Our starting design is a 93-residue minibinder, two long helices joined by a short loop, and it lies along one face of the transcriptional regulator MraZ from Chitinivibrio alkaliphilus.

Here is the target: MIVGDSVINRFIGTYEYSVDSKGRVNVPAKFRRSIDSCSDTTLYIRMAPNNALWIYPEDVWQAEAEKLARLPKTPKNLKYYSMVYRSMTDSVIDSQGRITISGKQLSHVGTASKVALVGMGDFIEVIHPDALVQDTEDFDELFYSAAAEFEHE

And here is the starting binder: HMTEEEKKERRKKLLELAEKLFDFAFESFERRRKYLEENAKLAIKMAKNGDLDVADAFNIMRNSLKYFRDWMEKMIERLEAAIEFLERVARKL

Here is the predicted structure of the unmutated complex.
């Protein structure tokens, strides 16, 4: 495998979008260009840990599905396998650049009004916007700057 | 060793940084409060209209409250640090 291939840098960046009454949400133009370069533009959406969704392009989902199929068939792993597939929907990006998130998936994320789409390299994560900790990190940067300037003198 | 002009400039910079810090904190709080309100109201509206299962609407409300609580816990830690810092500043003025 060659490290640094475009597959592992397909999705980078964080975007916030409103969700409409039908559960549709924009996909950033930057992400759509990466998806449009694939032979199959179907996206697979599953529920993920920490109240997130993970959205996979076809090729990435195929690799993940093979990993799931190879898990030992313990009761724990069979329950996990079932949870993943029962939570899963597929969606094609519509002519307006949007995908559909189900009501059950919105409930899992804990939002009806807005989501954050986070590029995770080869997949997209969907989370509640308040799960982003950037504001606390920005606060810390500002605060430590102020404290450091004062304490140095 | 600082001159009186250097001390005045340092105090001006500290006040400017404090202003930015408070403005940022207020903006962050208002944004999160607004999302909590919008989520709760929309989830209730969608459930009343039949666009969302009632159980899912309550789940959204519960999860929104958990996110707000988690953020508040993190901000309490920062508030305590800011209080301690301001106490040190006050003693040096």

The structures and binding changes we will discuss come from computational prediction, and none was observed in an experiment.

At one end of the interface, the binder's Leu14, Leu21, Phe24 and Phe85 meet a hydrophobic stretch of the target that includes Phe139, Phe143 and Phe150. In the middle, the binder's Arg31 and Arg32 form salt bridges in an acidic patch made by the target's Asp130 and Asp135. Near its own loop, the binder hydrogen-bonds to the target segment from Ser107 to Ser113. Residues numbered above 93 are always the target's, and lower numbers are the binder's unless I say otherwise. Each variant is built on, and compared with, the best design so far, which I call the incumbent.

We begin with Arg10Glu and Leu17Val, which leave predicted affinity about the same. On the first helix, Glu10 still touches Phe150, but a salt bridge to Glu153 gives way to like charges sitting close together. Val17 reaches Ala146 as leucine did. That salt bridge appears dispensable, and the starting design stays.

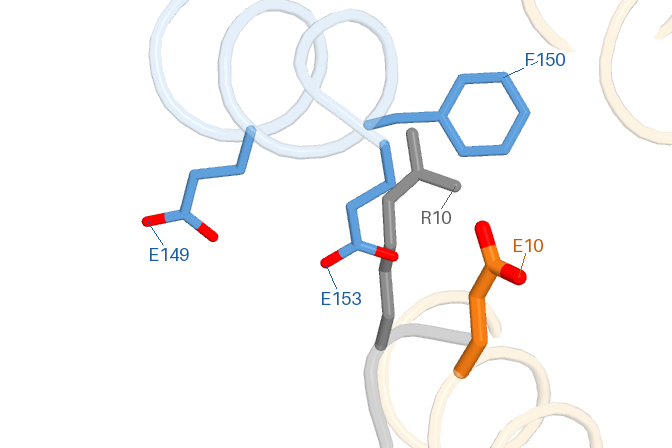
Arg10Glu near the target's Phe150 and Glu153, with the old side chain gray, the new one orange and target residues blue. Throughout, dashed lines are the polar contacts of just the one model drawn; the discussion ignores those that don't recur across predictions.

Asn63Lys is predicted to bind far more tightly. Asparagine, on the second helix, hydrogen-bonded to the backbone of Ser107 and rested against Gly110. Lysine keeps those contacts and adds hydrogen bonds to the His108 backbone and the target's Asn51. Backbone carbonyls are often exposed where a target helix ends, and a long, flexible side chain tipped with a positive charge probably suits them well. This becomes the incumbent.

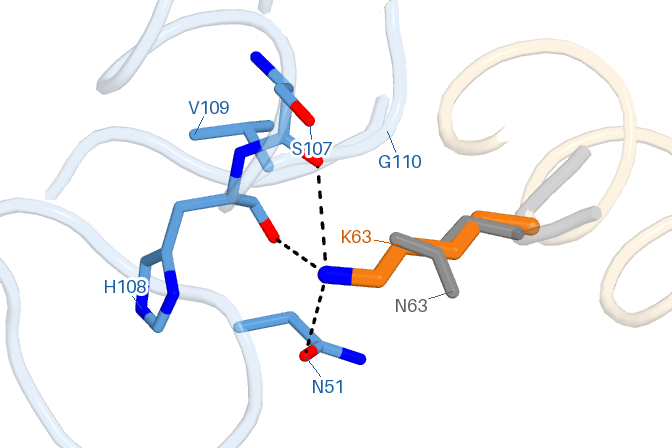
Asn63Lys beside the target's Asn51, Ser107, His108 and Gly110.

With Arg32Pro and Phe85Gln, predicted affinity is lower. Proline gives up the salt bridges to Asp130 and Asp135, and it cannot donate the backbone hydrogen bond a helix needs. Gln85 retains Phe143 and hydrogen-bonds to Glu151, but loses the ring's contact with Ala147 and Phe150. Either change could be responsible.

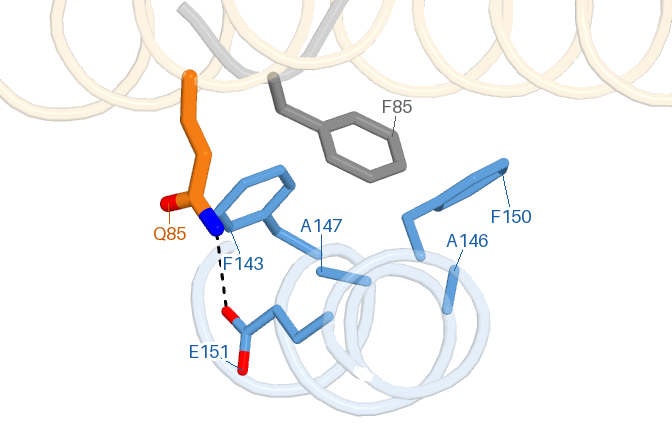
Phe85Gln with the target's Phe143, Ala147, Phe150 and Glu151.

Asp56Leu together with Lys63Arg is predicted to destabilize the complex. Leu56 lies against Gly103, Lys104 and Ser107 without aspartate's salt bridge or hydrogen bond. Arg63 still reaches the target's Asn51 but no longer bonds to the backbone of Ser107 and His108. Positive charge alone may not be enough here, although the leucine could share the blame.

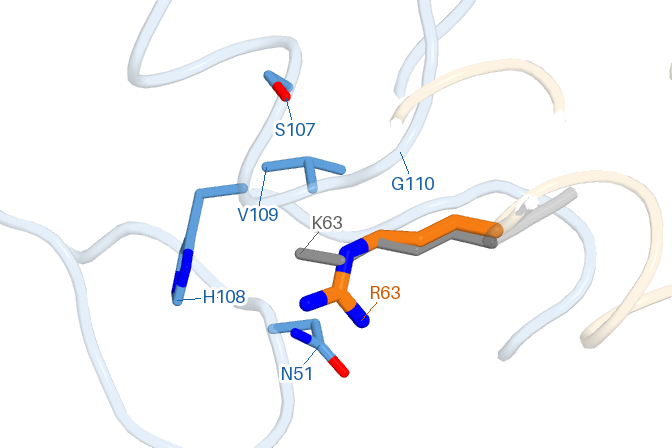
Lys63Arg alongside the target's Asn51, Ser107 and His108.

Next come Arg31Pro and Lys63Phe, and predicted affinity is much lower. The complex cannot be modelled reliably, so we can reason only from what was removed. Proline replaces a salt-bridge partner of Asp135 in mid-helix, and phenylalanine cannot supply lysine's hydrogen bonds.

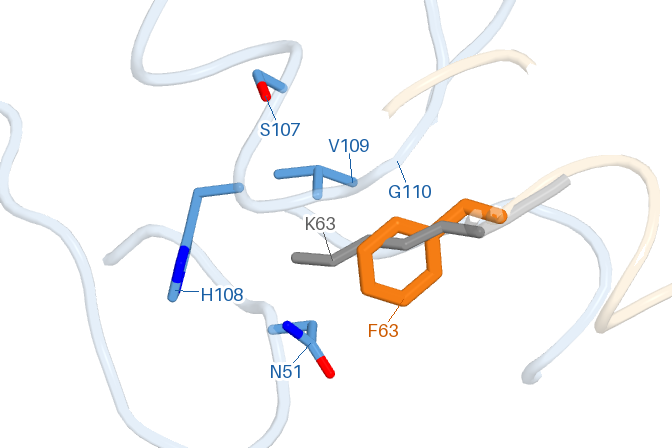
Lys63Phe shown with the target's Asn51, Ser107, His108 and Gly110.

The variant with Leu17Met and Ser64Thr is predicted to bind more weakly. Met17 contacts Ala146 just as leucine did. Ser64 hydrogen-bonded to the backbone of Gly110, whereas threonine only grazes that residue. Its extra methyl group may fit poorly so close to the target's main chain, though this change is not tested alone.

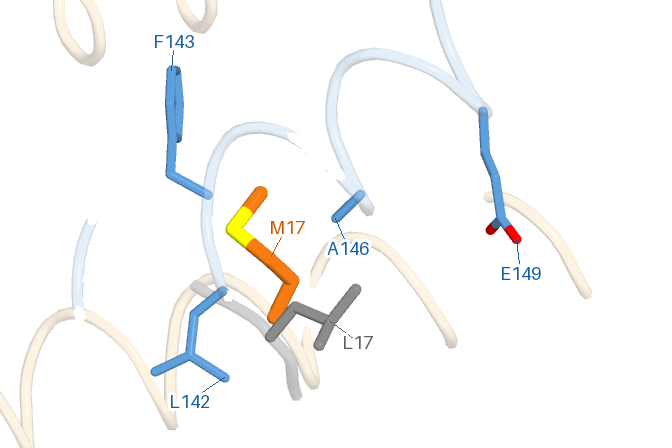
Leu17Met near the target's Leu142, Phe143 and Ala146.

Glu38Pro and Asp53Arg are predicted to destabilize the complex greatly. Position 38 has little contact with the target before or after, but proline there could distort the first helix. In the loop, Asp53 formed a salt bridge with Lys104, while arginine carries the same charge as that lysine and finds no lasting partner. Asp56 loses its bridge to Lys104 as well.

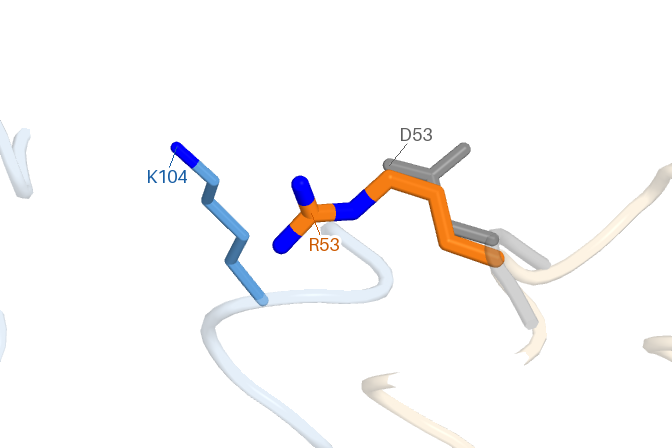
Asp53Arg and the target's Lys104.

Leu17Phe on its own makes no real difference to predicted affinity. The ring extends beyond Ala146 to Leu142 and Phe143. Meanwhile Leu21 loses Phe143, and Val89 and Lys92 lose Phe150, so the gains and losses may cancel. We keep the incumbent.

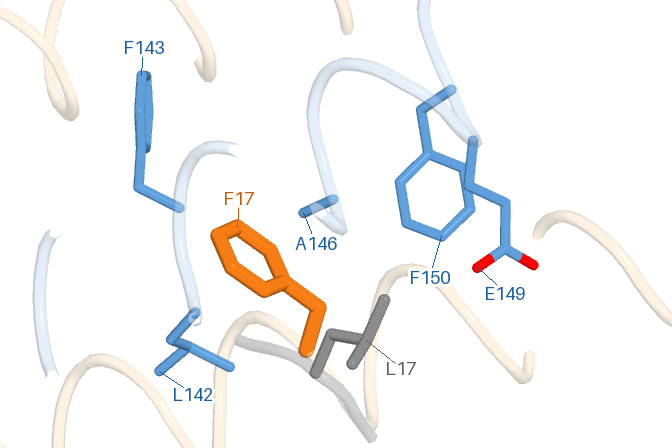
Leu17Phe among the target's Leu142, Phe143 and Ala146.

For Tyr67Arg, predicted binding is also essentially unchanged. Tyrosine, on the second helix, lay against His128, Asp130 and Ala131. Arginine keeps only His128 and forms no salt bridge with the nearby aspartate. This design seems to tolerate the loss of the ring, but the change is not adopted.

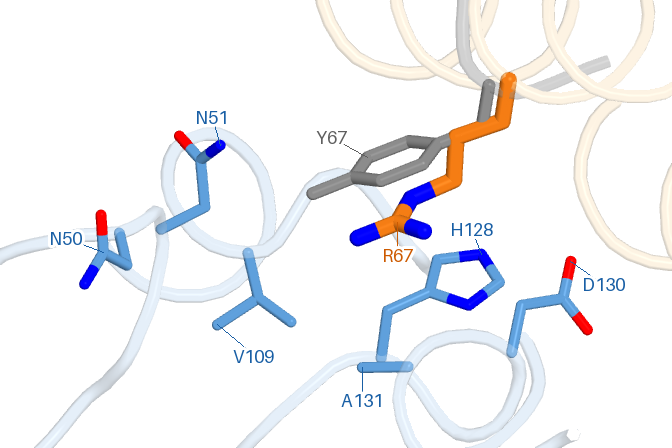
Tyr67Arg beside the target's His128, Asp130 and Ala131.

Asp56Gln is predicted to bind about as tightly as the incumbent. Glutamine rests on Gly103 and Ser107, the hydrogen bond to Ser107 goes, and the salt bridges from positions 53 and 56 to Lys104 vanish. Those bridges may be worth little, as is common where water competes for charged groups.

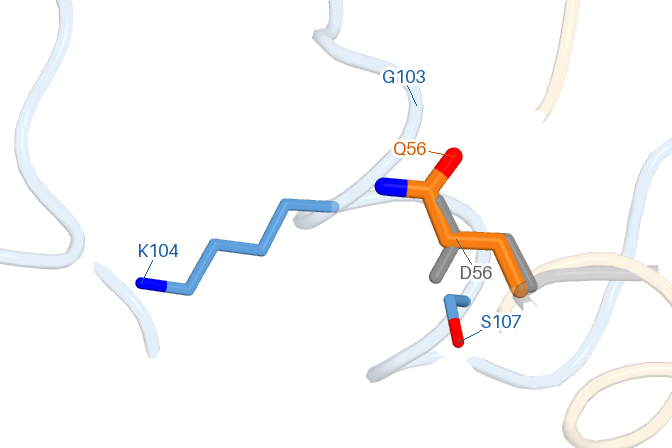
Asp56Gln with the target's Gly103, Lys104 and Ser107.

Arg10Lys leaves predicted affinity level. In the incumbent, arginine touches Phe150 and hydrogen-bonds to its backbone. Lysine keeps the touch and trades the hydrogen bond for a salt bridge to Glu153. This edge of the interface again looks permissive, and arginine stays.

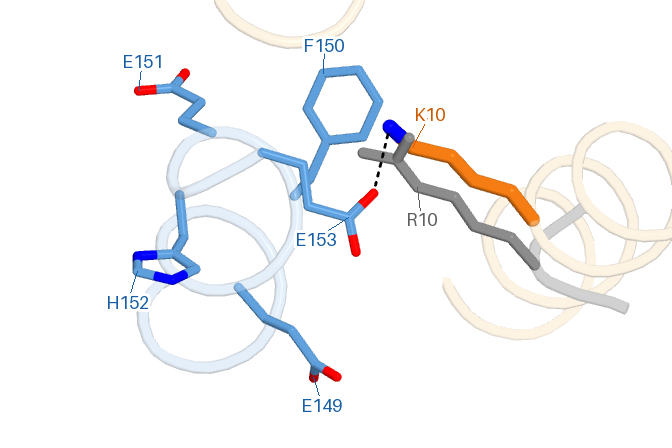
Arg10Lys near the target's Phe150 and Glu153.

Now take Arg32Lys, Arg78Gln and Ala82Met, which together are predicted to bind more weakly. Lys32 preserves the bridges to Asp130 and Asp135 but misses the backbone of Leu132. Gln78 replaces a salt bridge to Asp140 with a hydrogen bond, and also bonds to the Thr136 backbone. Met82 adds Phe139 to alanine's contact with Phe143. Weaker charge pairing or crowding could explain the result, but we cannot separate them.

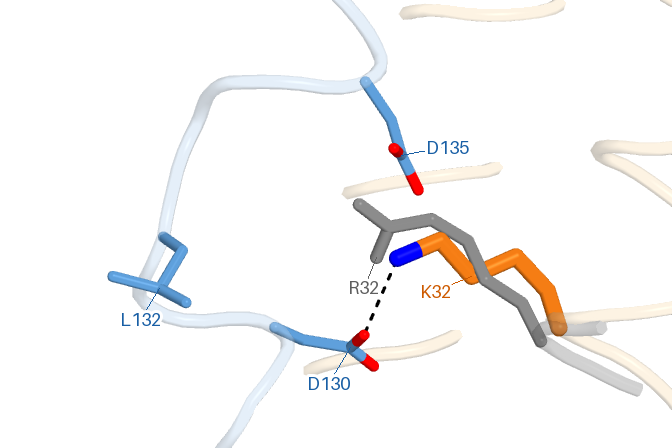
Arg32Lys with the target's Asp130, Leu132 and Asp135.

Leu42Asp and Lys63Asn give lower predicted affinity. Asp42 stays against Ala112 and Ser113, bringing a charge to where leucine sat. The restored Asn63 touches Gly110 but lacks lysine's hydrogen bonds to the target's Asn51, Ser107 and His108. That agrees with what Asn63Lys showed alone, and leaves the aspartate's own effect uncertain.

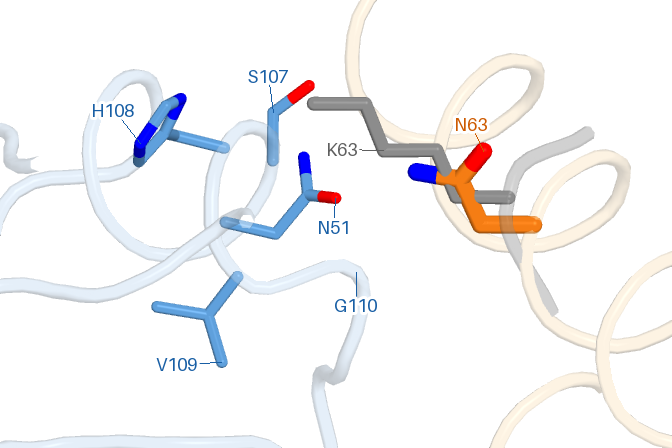
Lys63Asn beside the target's Asn51, Ser107, His108 and Gly110.

Phe24Tyr, Tyr35Trp and Asn39Arg are predicted to bind far more weakly. No trustworthy arrangement of the complex emerges. In the incumbent, Phe24 nestles against Phe139 and Leu142, Tyr35 hydrogen-bonds to Thr111 and the Lys114 backbone, and Asn39 bonds to Thr111 and the backbone around it. All the replacements are larger, and these closely fitted sites may lack room for one or more of them.

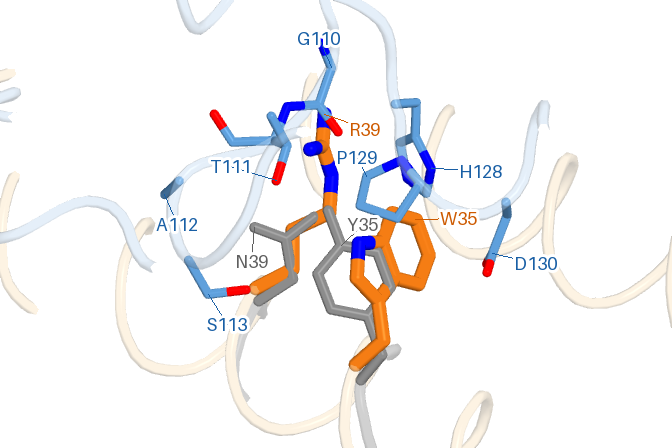
Asn39Arg and Tyr35Trp laid onto the incumbent's pose, near the target's Gly110, Thr111, Ser113 and His128.

Combining Leu17Phe with Asp56Gly is predicted to stabilize the complex greatly. Where leucine reached only Ala146, the ring now also meets Phe143 and Phe150. Gly56 abandons Lys104 and hydrogen-bonds to Ser107 through its own backbone. Since Leu17Phe alone was neutral, the gain seems to involve the glycine, by itself or in concert with the ring. Perhaps removing a side chain lets the binder settle differently. The pair is carried forward in a new incumbent.

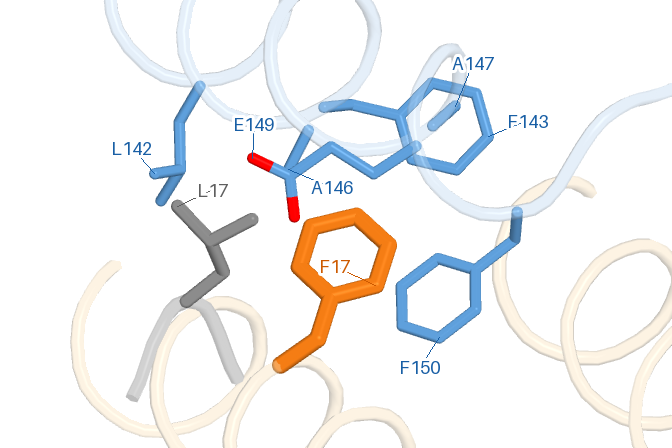
Leu17Phe against the target's Phe143, Ala146 and Phe150.

On this background we revisit Tyr67Arg, and predicted affinity is much lower. Here tyrosine also hydrogen-bonds to the target's Asn51, besides contacting His128, Asp130 and Ala131. Arginine again retains only His128. The tyrosine may simply have more to lose in this design, which would explain why a previously neutral change now costs so much.

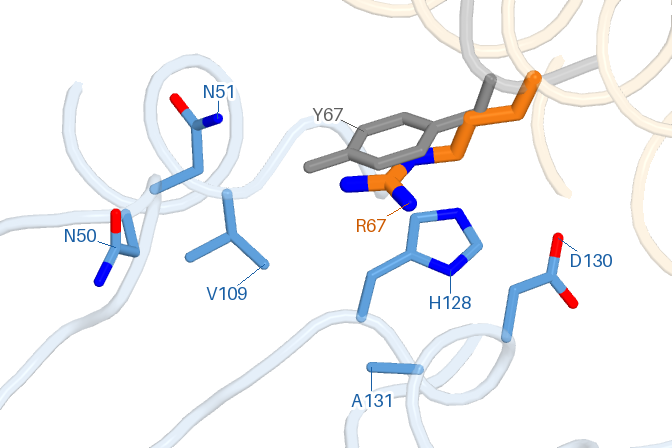
Tyr67Arg with the target's Asn51, His128, Asp130 and Ala131.

Ala82Glu, Val89Tyr and Lys92Gln are predicted to destabilize the complex severely. The binder cannot be placed with any certainty. Ala82 sat against Phe143 and Val89 against Phe150, while Lys92 had no persistent partner. A carboxylate facing an aromatic ring is a plausible cause, as is tyrosine's added bulk.

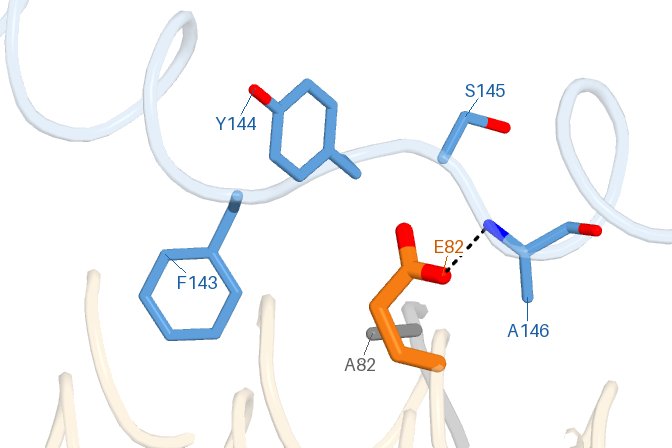
Ala82Glu near the target's Phe143 and Ala146.

With Leu42Gln, Gly56Gln and Tyr67Arg, the binder is predicted to bind more tightly. Gln42 keeps leucine's contacts with Ala112 and Ser113 and adds a hydrogen bond to the backbone of the target's Val19. Nearby, the binder's Met46 and Asp51 gain contact with the target's Ser21 and Lys22. Gln56 lies against Gly103 and Ser107, and Arg67 loses the target's Asn51 and Ala131 but holds Asp130 as well as His128. Arginine alone was very costly on this incumbent, so one or both glutamines appear to compensate or to alter its setting. All three changes are kept.

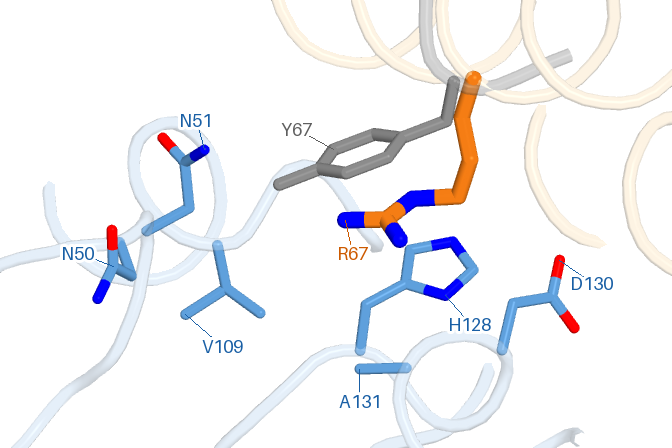
Tyr67Arg next to the target's His128 and Asp130.

That variant is the best overall, and it is predicted to bind far more tightly than the starting design, with a confidently modelled interface. It differs from the start by Leu17Phe, Leu42Gln, Asp56Gln, Asn63Lys and Tyr67Arg.

Here is its sequence: HMTEEEKKERRKKLLEFAEKLFDFAFESFERRRKYLEENAKQAIKMAKNGDLDVAQAFNIMRKSLKRFRDWMEKMIERLEAAIEFLERVARKL

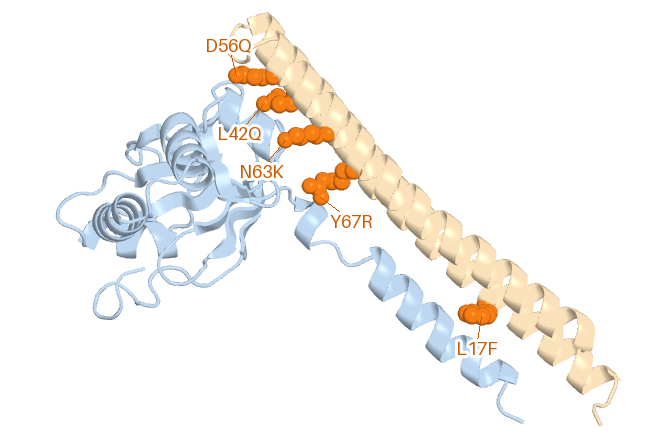
The whole final complex, with the target pale blue, the binder pale orange and the side chains that differ from the start as orange spheres.

So what does MraZ want from a binder? The clearest preference in the predictions is lysine at binder position 63, donating hydrogen bonds to the target's Asn51 and the backbone of Ser107 and His108. Around it, the favored designs keep Tyr35, Asn39 and a small Ser64 bonded to the target's Gly110 to Lys114 segment. They meet the acidic patch with Arg31 and Arg32, and Asp140 with Arg78. They cover Phe139, Phe143 and Phe150 with hydrophobic side chains at 17, 21, 24, 85 and 89, leaving a small alanine at 82.

Position 10 is tolerant, and salt bridges to Lys104 appear optional. Phenylalanine at 17, glutamine at 42, glycine or glutamine at 56 and arginine at 67 are favored only in particular combinations, so judge them in context. The predictions argue against proline within the helices, replacing Lys63, enlarging the closely fitted residues at 24, 35, 39 and 64, and putting charged or polar groups at 82 and 85. Those warnings come largely from changes made together, so they are less certain than the case for the lysine.